# Fitting a helical minibinder to a DUF5640 protein

The target was a DUF5640 domain-containing protein from Bacilli, and the sequence used may cover just one domain. The site lay mostly on its strands, where the exposed hydrophobic side chains of a phenylalanine and an isoleucine were flanked by charged residues.

Target sequence: MSCFAFFTIFLLTACGASTQDNLQSQKWNVVATNGEAYTASFGQDTITFTFAGISMGFSYSIDGDVLTMERQDSDEGPISFNIEKNSDEYTFTAQTEDVKDQYGDLTLSEAK

Starting minibinder, 65 residues: SRESTIEEIESTIEQIEETIRIMIELREEILAQGGDNPELMSQFWDNNFLLHKLLRRLRRALAQL

In silico complex, binder last:
């Protein structure tokens, strides 16, 4: 029956779109395993991190459970994290030791 | 001596904190003058990140004395 198929498509679409939309919906407090704290604001294609009074924009994309970002003003290679949602928080786990050493693993919670 | 080492670490921390404050003031002044040099702004980010990393290490060392 076409109603059942329509309902199934609707459910799959809603689940598949929520990570980037949810990240974009608010500002985030970020705590890193390297001991640093940030704030993050997700735009359409740019994350603005603010670290200790200085802000920097990174271009980003999300593909499945992987966030990849790059500095817009540098030839530094891509910076990649695995995304996990834990209740009202997100965990970004560094994909490489270099990223983990420089940025750490990140825990994002709602900014107030 | 241990006391002399503590004093040197504390002094170094204070100097780094002052350097960070001056750097942030300079960055804000450059931005206020219409400075949009991406390489310079990237250097402020890198230096800020590095200086805070050093502060964390010094504070950890101090806590172990």
């Amino acid at each position: 029956m076409s109603c059942f198929a329509f309902f199934t498509i609707f459910l799959l679409t809603a689940c598949g779109a929520s990570t980037q939309d949810n990240l974009q919906s608010q500002k985030w407090n970020v705590v890193a395993t390297n001991g640093e704290a940030y704030t993050a604001s997700f735009g359409q294609d740019t994350i603005t991190f603010t670290f200790a009074g200085i802000s920097m924009g990174f271009s980003y994309s999300i593909d499945g459970d992987v966030l990849t970002m790059e500095r817009q003003d540098s030839d530094e290679g891509p910076i990649s994290f695995n995304i996990e949602k834990n209740s009202d928080e997100y965990t970004f786990t560094a994909q490489t030791e270099d990223v983990k050493d420089q940025y750490g693993d990140l825990t994002l919670s709602e900014a107030k | 001596s241990r006391e002399s080492t503590i004093e040197e670490i504390e002094s170094t921390i204070e100097q780094i904190e002052e350097t960070i404050r001056i750097m942030i003031e300079l960055r804000e002044e450059i931005l206020a003058q219409g400075g949009d040099n991406p390489e310079l702004m990237s250097q402020f980010w890198d230096n800020n990140f590095l200086l805070h990393k050093l502060l964390r290490r010094l504070r950890r060392a101090l806590a172990q004395l």

All structures and binding effects described here came from prediction rather than measurement.

The binder began with its second helix against the site. Its Trp45 lay on target Phe49, Phe51, Ile54, Ser55, Met56 and Phe58, while its Asp46 and Arg56 formed salt bridges with target Arg71 and Glu36, respectively. A script chose the mutations, and each candidate was compared with the parent, the best design up to that point. Mutation names always refer to the binder.

## 1. p.Leu31Phe and p.Asn48Tyr

Leu31, in the first helix, had no stable contact with the target. Asn48, in the second, hydrogen-bonded to the backbone of target Phe51 and rested on Ile54. For this pair, the model expected binding to fall. No reliable pose emerged, and neither new ring could be blamed individually.

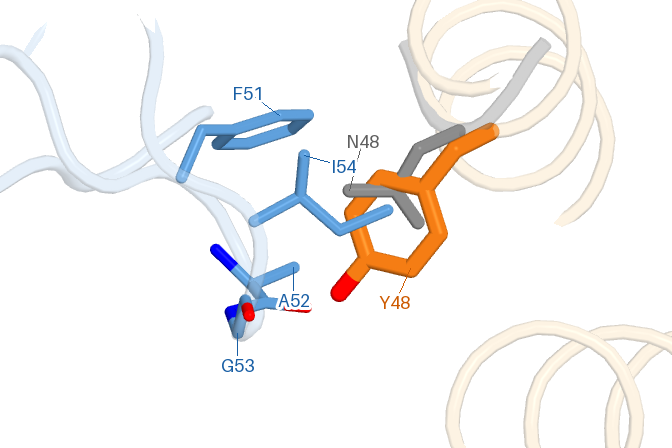
The p.Asn48Tyr variant laid onto the parent's pose near target Phe51, Ala52 and Ile54, with the old side chain gray, the new one orange and the target blue. Throughout, dashed lines are the polar contacts of just the one model drawn; some don't hold up in repeat predictions, and the text doesn't count them.

## 2. p.Phe49Leu and p.Arg56Lys

In the second helix, Phe49 touched target Tyr38, Phe51 and Gln102. Arg56 bonded to the backbone of target Asn34, lay along Gly35 and paired with Glu36. Predicted binding after these mutations improved, making this the parent.

Leu49 kept only target Phe51, Lys56 merely grazed Gly35 and Glu36, and binder Pro38 gained a contact with target Asp73. With both mutated positions touching less, the contacts did not readily explain the gain.

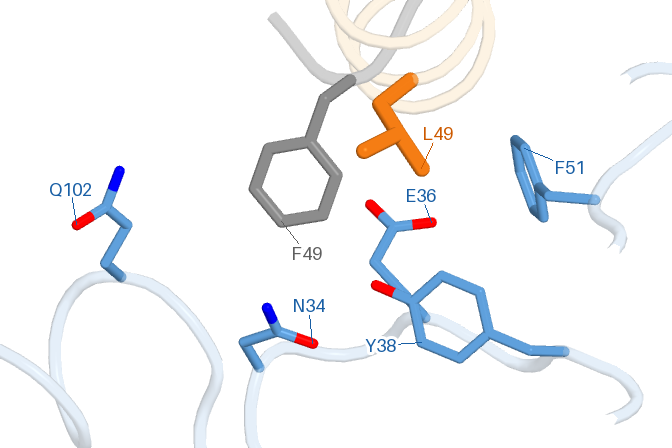
Binder p.Phe49Leu near target Tyr38, Phe51 and Gln102.

## 3. p.Phe44Ala

Phe44, in the second helix, only brushed target Ile54. The mutation weakened predicted binding. Ala44 brushed the same residue, so the ring may have mattered in some other way, perhaps by supporting neighboring binder side chains.

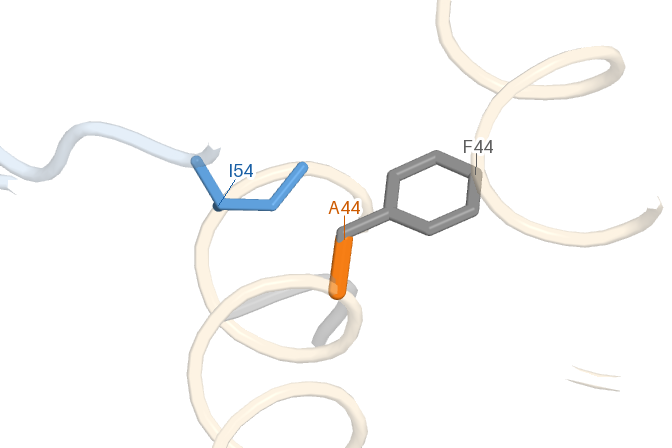
Binder p.Phe44Ala beside target Ile54.

## 4. p.Asn48Leu and p.Lys56Leu

Asn48 held its bond to the backbone of target Phe51 and its contact with Ile54, while Lys56 skimmed Gly35 and Glu36. The forecast for these two leucines was a large impairment. The binder could not be placed with confidence. Leucine's side chain cannot hydrogen-bond, a possible cost at either position.

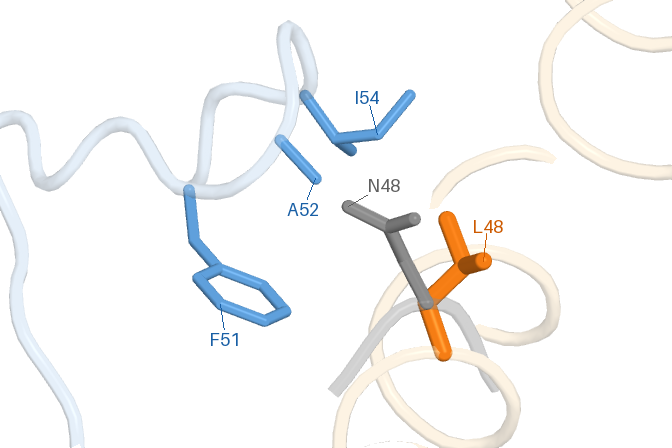
Binder p.Asn48Leu near target Phe51, Ala52 and Ile54.

## 5. p.Ser42Thr and p.Lys56Arg

Ser42, early in the second helix, hydrogen-bonded to target Arg71 and Asp73, and Lys56 lightly touched Gly35 and Glu36. The computed binding verdict on the pair: worsened. The pose was uncertain. Threonine keeps the hydroxyl but branches close to the backbone, which might have crowded this polar contact, though it was never tested alone.

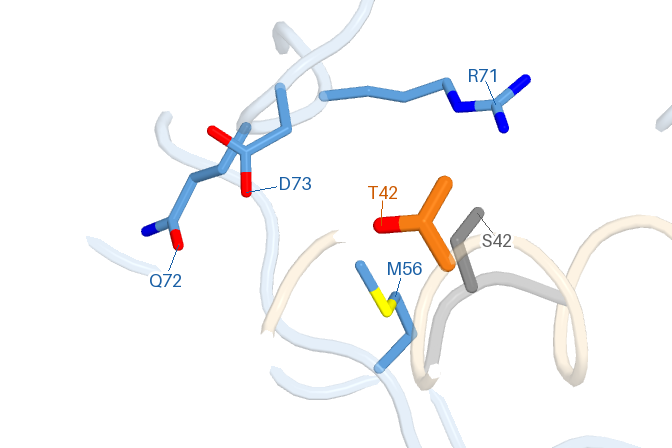
Binder p.Ser42Thr near target Arg71 and Asp73.

## 6. p.Asn48Met and p.Lys53His

Asn48 contacted target Phe51 and Ile54, and Lys53, farther along the helix, just reached Glu36. This candidate was predicted to lose much of its affinity, and it had no dependable pose. Losing the hydrogen bond at 48, or a positive charge near target Glu36, could have contributed.

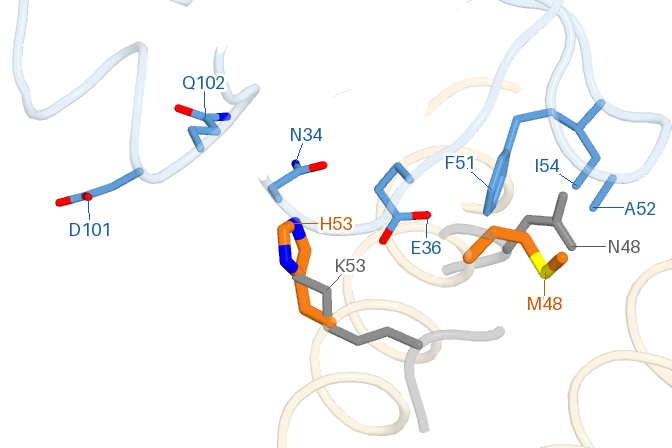
Binder p.Asn48Met and p.Lys53His near target Glu36, Phe51 and Ile54.

## 7. p.Leu49Ser

Leu49 rested against target Phe51. With serine there, the model expected binding to fall. Ser49 hardly reached the ring, suggesting that it was too short to replace leucine's packing or find another partner.

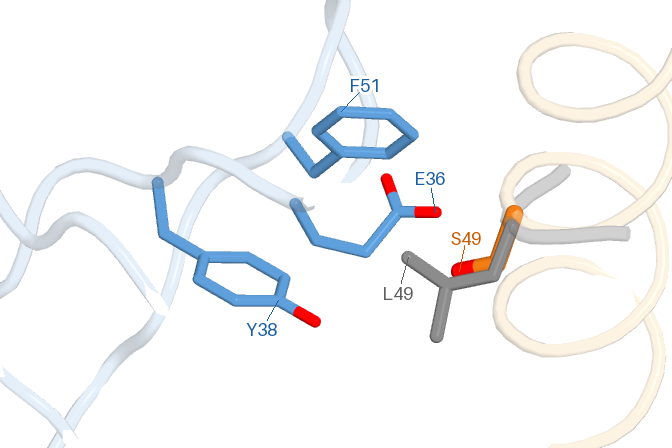
Binder p.Leu49Ser near target Glu36, Tyr38 and Phe51.

## 8. p.Pro38Tyr and p.Phe44Tyr

Pro38, at the start of the second helix, sat against target Asp73, and Phe44 grazed Ile54. Modelled binding deteriorated after these mutations, with no trustworthy pose. Proline often suits the first turn of a helix, and a hydroxyl at 44 might sit poorly among hydrophobic neighbors, but the effects could not be separated.

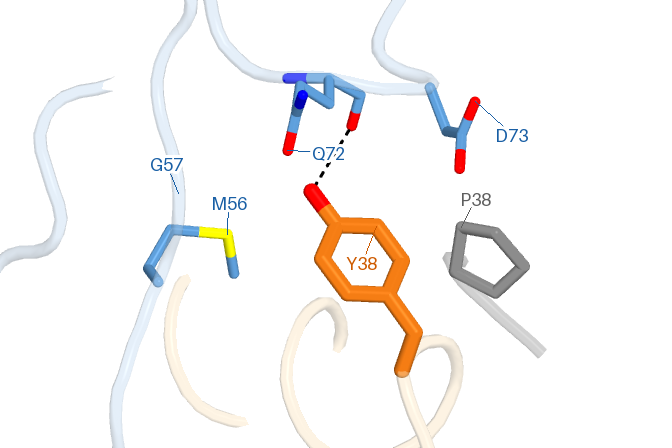
Binder p.Pro38Tyr near target Met56, Gln72 and Asp73.

## 9. p.Met23Leu and p.Leu49Val

Met23, in the first helix, made slight contact with target Ile54, while Leu49 leaned on Phe51. Together, the mutations weakened predicted binding. Both new residues kept the same partners, leaving the loss unexplained by contacts. Valine's shorter reach and poorer fit to helices were possible factors.

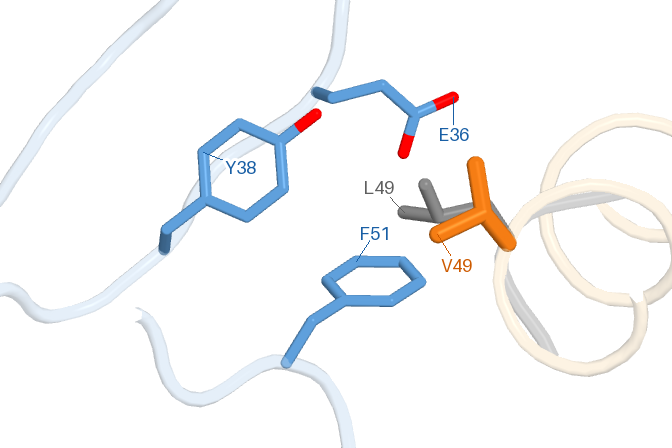
Binder p.Leu49Val near target Glu36, Tyr38 and Phe51.

## 10. p.Ile24Phe and p.Leu49Trp

Ile24, in the first helix, lay against target Ile54, and Leu49 against Phe51. The prediction for this pair was probable impairment. No convincing pose was found, perhaps because one or both rings were too bulky for the available space.

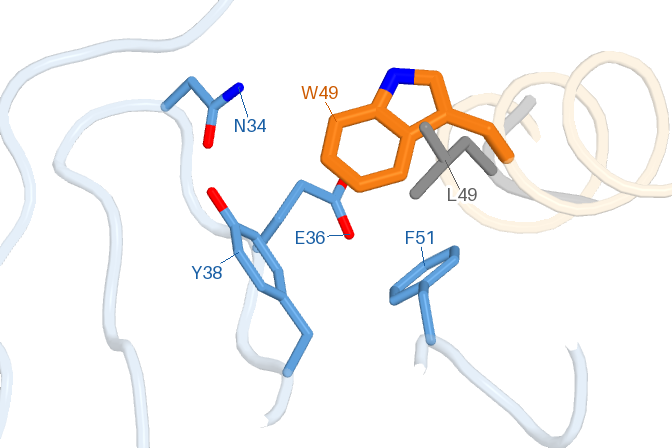
Binder p.Leu49Trp near target Glu36, Tyr38 and Phe51.

## 11. p.Arg27Leu and p.Lys56Asn

Arg27 reached from the first helix to target Ile54, and Lys56 brushed Gly35 and Glu36. Computed binding for this candidate worsened, and its placement was unresolved. Both mutations shortened a side chain and removed a positive charge, either of which may have mattered on this acidic target.

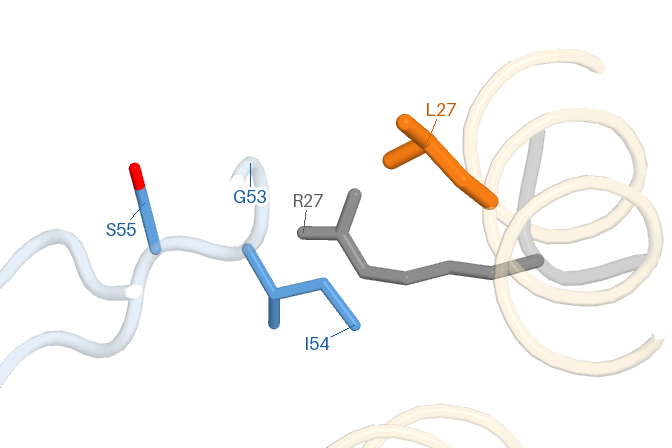
The p.Arg27Leu variant laid onto the parent's pose near target Gly53, Ile54 and Ser55.

## 12. p.Asn48Tyr

Asn48 still bonded to the backbone of target Phe51 and touched Ile54. The p.Asn48Tyr variant was expected to gain affinity, and it became the parent.

Tyr48 lay across target Phe51, Ala52 and Ile54 and hydrogen-bonded to the Ala52 backbone, while binder Phe44 settled onto Ile54. Tyrosine probably helped by covering more hydrophobic surface while retaining a polar group, which leucine and methionine lacked. Candidate 1 had also carried it, but alongside Phe31 and on a different parent, so context evidently mattered.

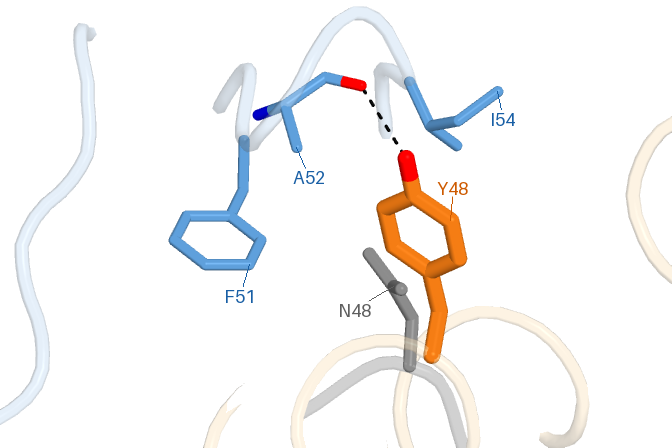
Binder p.Asn48Tyr near target Phe51, Ala52 and Ile54.

## 13. p.Glu39Lys and p.Lys56Ser

Glu39, near the start of the second helix, skimmed target Asp73, and Lys56 skimmed Gly35. For this pair, the model expected binding to hold, and the parent stayed.

Lys39 formed a salt bridge with target Asp75, Ser56 had no lasting contact, and binder Ile24 pressed onto target Ile54. The exposed salt bridge may have been worth little, or the changes may have cancelled out.

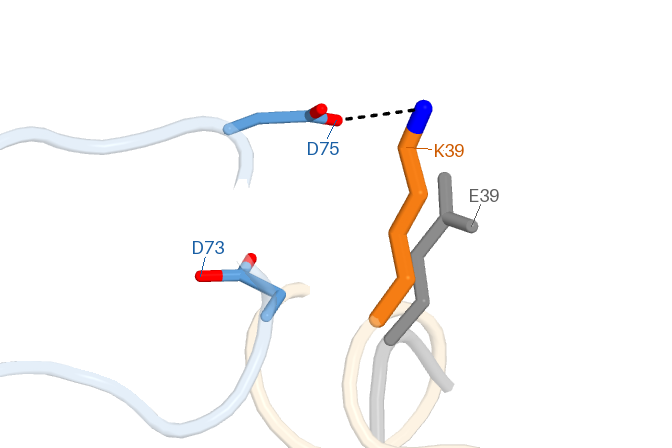
Binder p.Glu39Lys near target Asp73 and Asp75.

## 14. p.Ile24Leu and p.Asp46Val

Ile24 only grazed target Ile54 in this parent, whereas Asp46, midway along the second helix, formed a salt bridge with Arg71. Predicted binding deteriorated sharply, and no reliable pose remained. Losing the charge pair seemed the likelier cause, though the conservative swap at 24 could not be excluded.

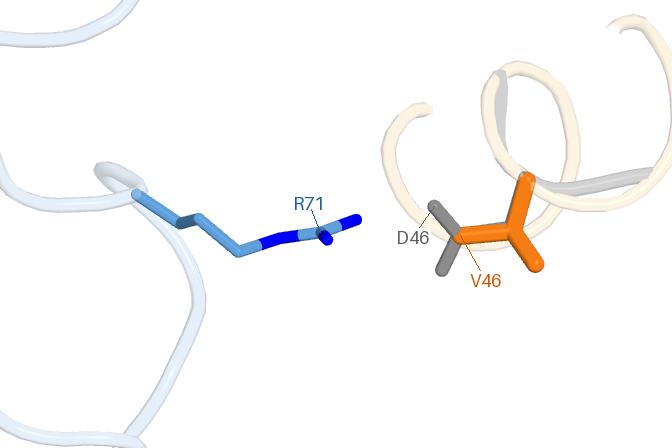
The p.Asp46Val variant laid onto the parent's pose beside target Arg71.

## 15. p.Met41Gln

Met41, in the second helix, scarcely touched target Met56. Glutamine there greatly weakened predicted binding and left the pose in doubt. So light a contact hardly explained the loss. Methionine may have supported hydrophobic packing within the binder or at the interface's edge.

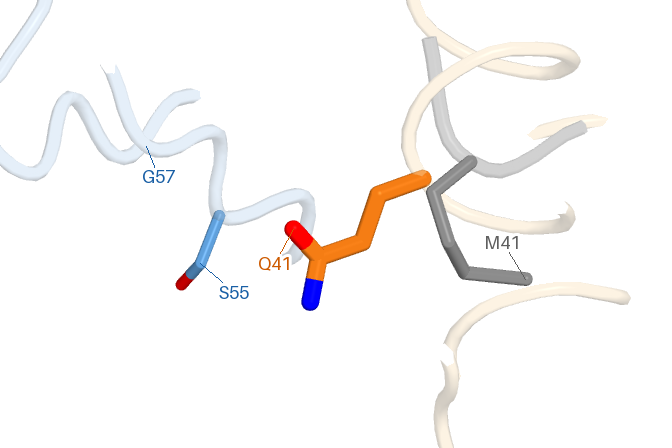
Binder p.Met41Gln near target Ser55 and Gly57.

## 16. p.Glu17Ile and p.Lys56Arg

Glu17, in the first helix, made no consistent target contact, and Lys56 brushed target Gly35. The model called this pair a probable improvement, and it became the parent.

Ile17 remained off the interface, while Arg56 lay on target Asn34 and bonded to the Asp101 backbone. The pose shifted: binder Arg27 bonded to the backbone of target Ala52, and binder Ile30 and Met41 met Ile54. Meanwhile, binder Tyr48 lost target Ala52, and Trp45 lost Ser55. Arginine's broader hydrogen-bonding group may have helped, but it had also appeared in the poorer candidate 5, and neither mutation was isolated.

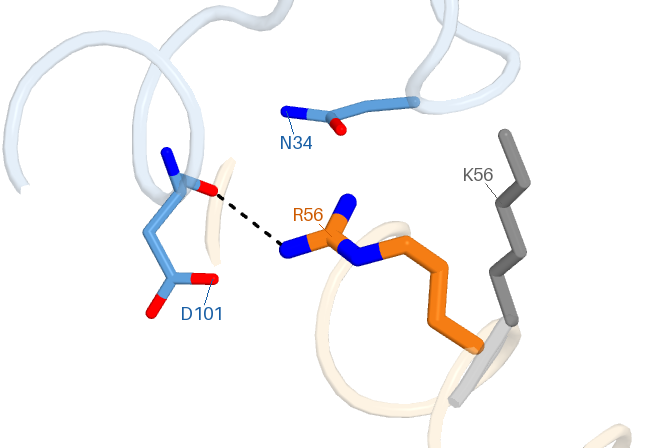
Binder p.Lys56Arg near target Asn34 and Asp101, with the old binder laid onto the new pose.

## 17. p.Leu49Lys

In the shifted pose, Leu49 rested on target Tyr103. The computed verdict on lysine was greatly improved binding, and the mutation was kept.

Lys49 retained target Tyr103, formed a salt bridge with Glu36 and bonded to the Gln102 backbone. Its long hydrocarbon stem probably preserved the packing while its charged tip reached polar partners, a combination no other residue tried there offered. Binder Ser42 gained a bond to target Asp73, His52 bonded to the Gly35 backbone, and Trp45 regained Ser55, although Arg56 lost its bond to Asp101.

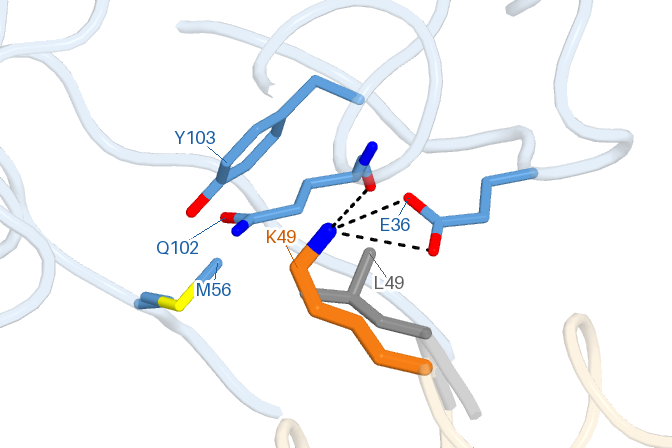
Binder p.Leu49Lys near target Glu36, Gln102 and Tyr103.

## What the target wants from a binder

Candidate 17 was the best overall, with a confidently modelled interface and far better predicted binding than the start. Its net mutations were p.Glu17Ile, p.Asn48Tyr and p.Phe49Lys, with Arg56 restored.

Final sequence: SRESTIEEIESTIEQIIETIRIMIELREEILAQGGDNPELMSQFWDNYKLLHKLLRRLRRALAQL

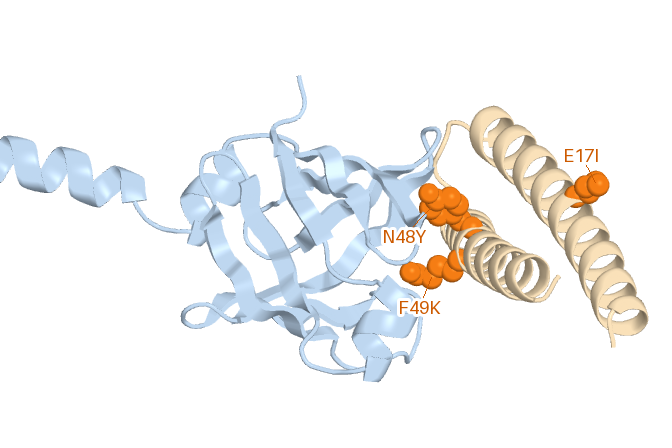
The final complex, with the target pale blue, the binder pale orange and side chains differing from the start as orange spheres.

The predictions favored hydrophobic cover for target Phe51 and Ile54. Binder Trp45, never mutated, spanned both, with Phe44 alongside and Arg27, Ile30 and Met41 also covering Ile54. Position 48 favored a ring with a polar tip: Tyr48 ended up on target Glu36 and Phe51, bonded to the Ala37 backbone.

Around this patch, the predictions favored matched polar partners. Position 49 did best with a long, positive side chain reaching target Glu36, Gln102 and Tyr103. Acidic Asp46 paired with target Arg71, and small Ser42 bonded to Arg71 and Asp73. Binder His52 and Arg56 bonded to the backbones of target Gly35 and Asn34, respectively, though the evidence for arginine was mixed.

Single mutations argued against alanine at binder position 44, glutamine at 41 and serine at 49. Paired mutations gave less certain warnings against removing the charge at 27 or 46, placing leucine or methionine at 48, and adding bulky rings at 24, 31, 38 or 49.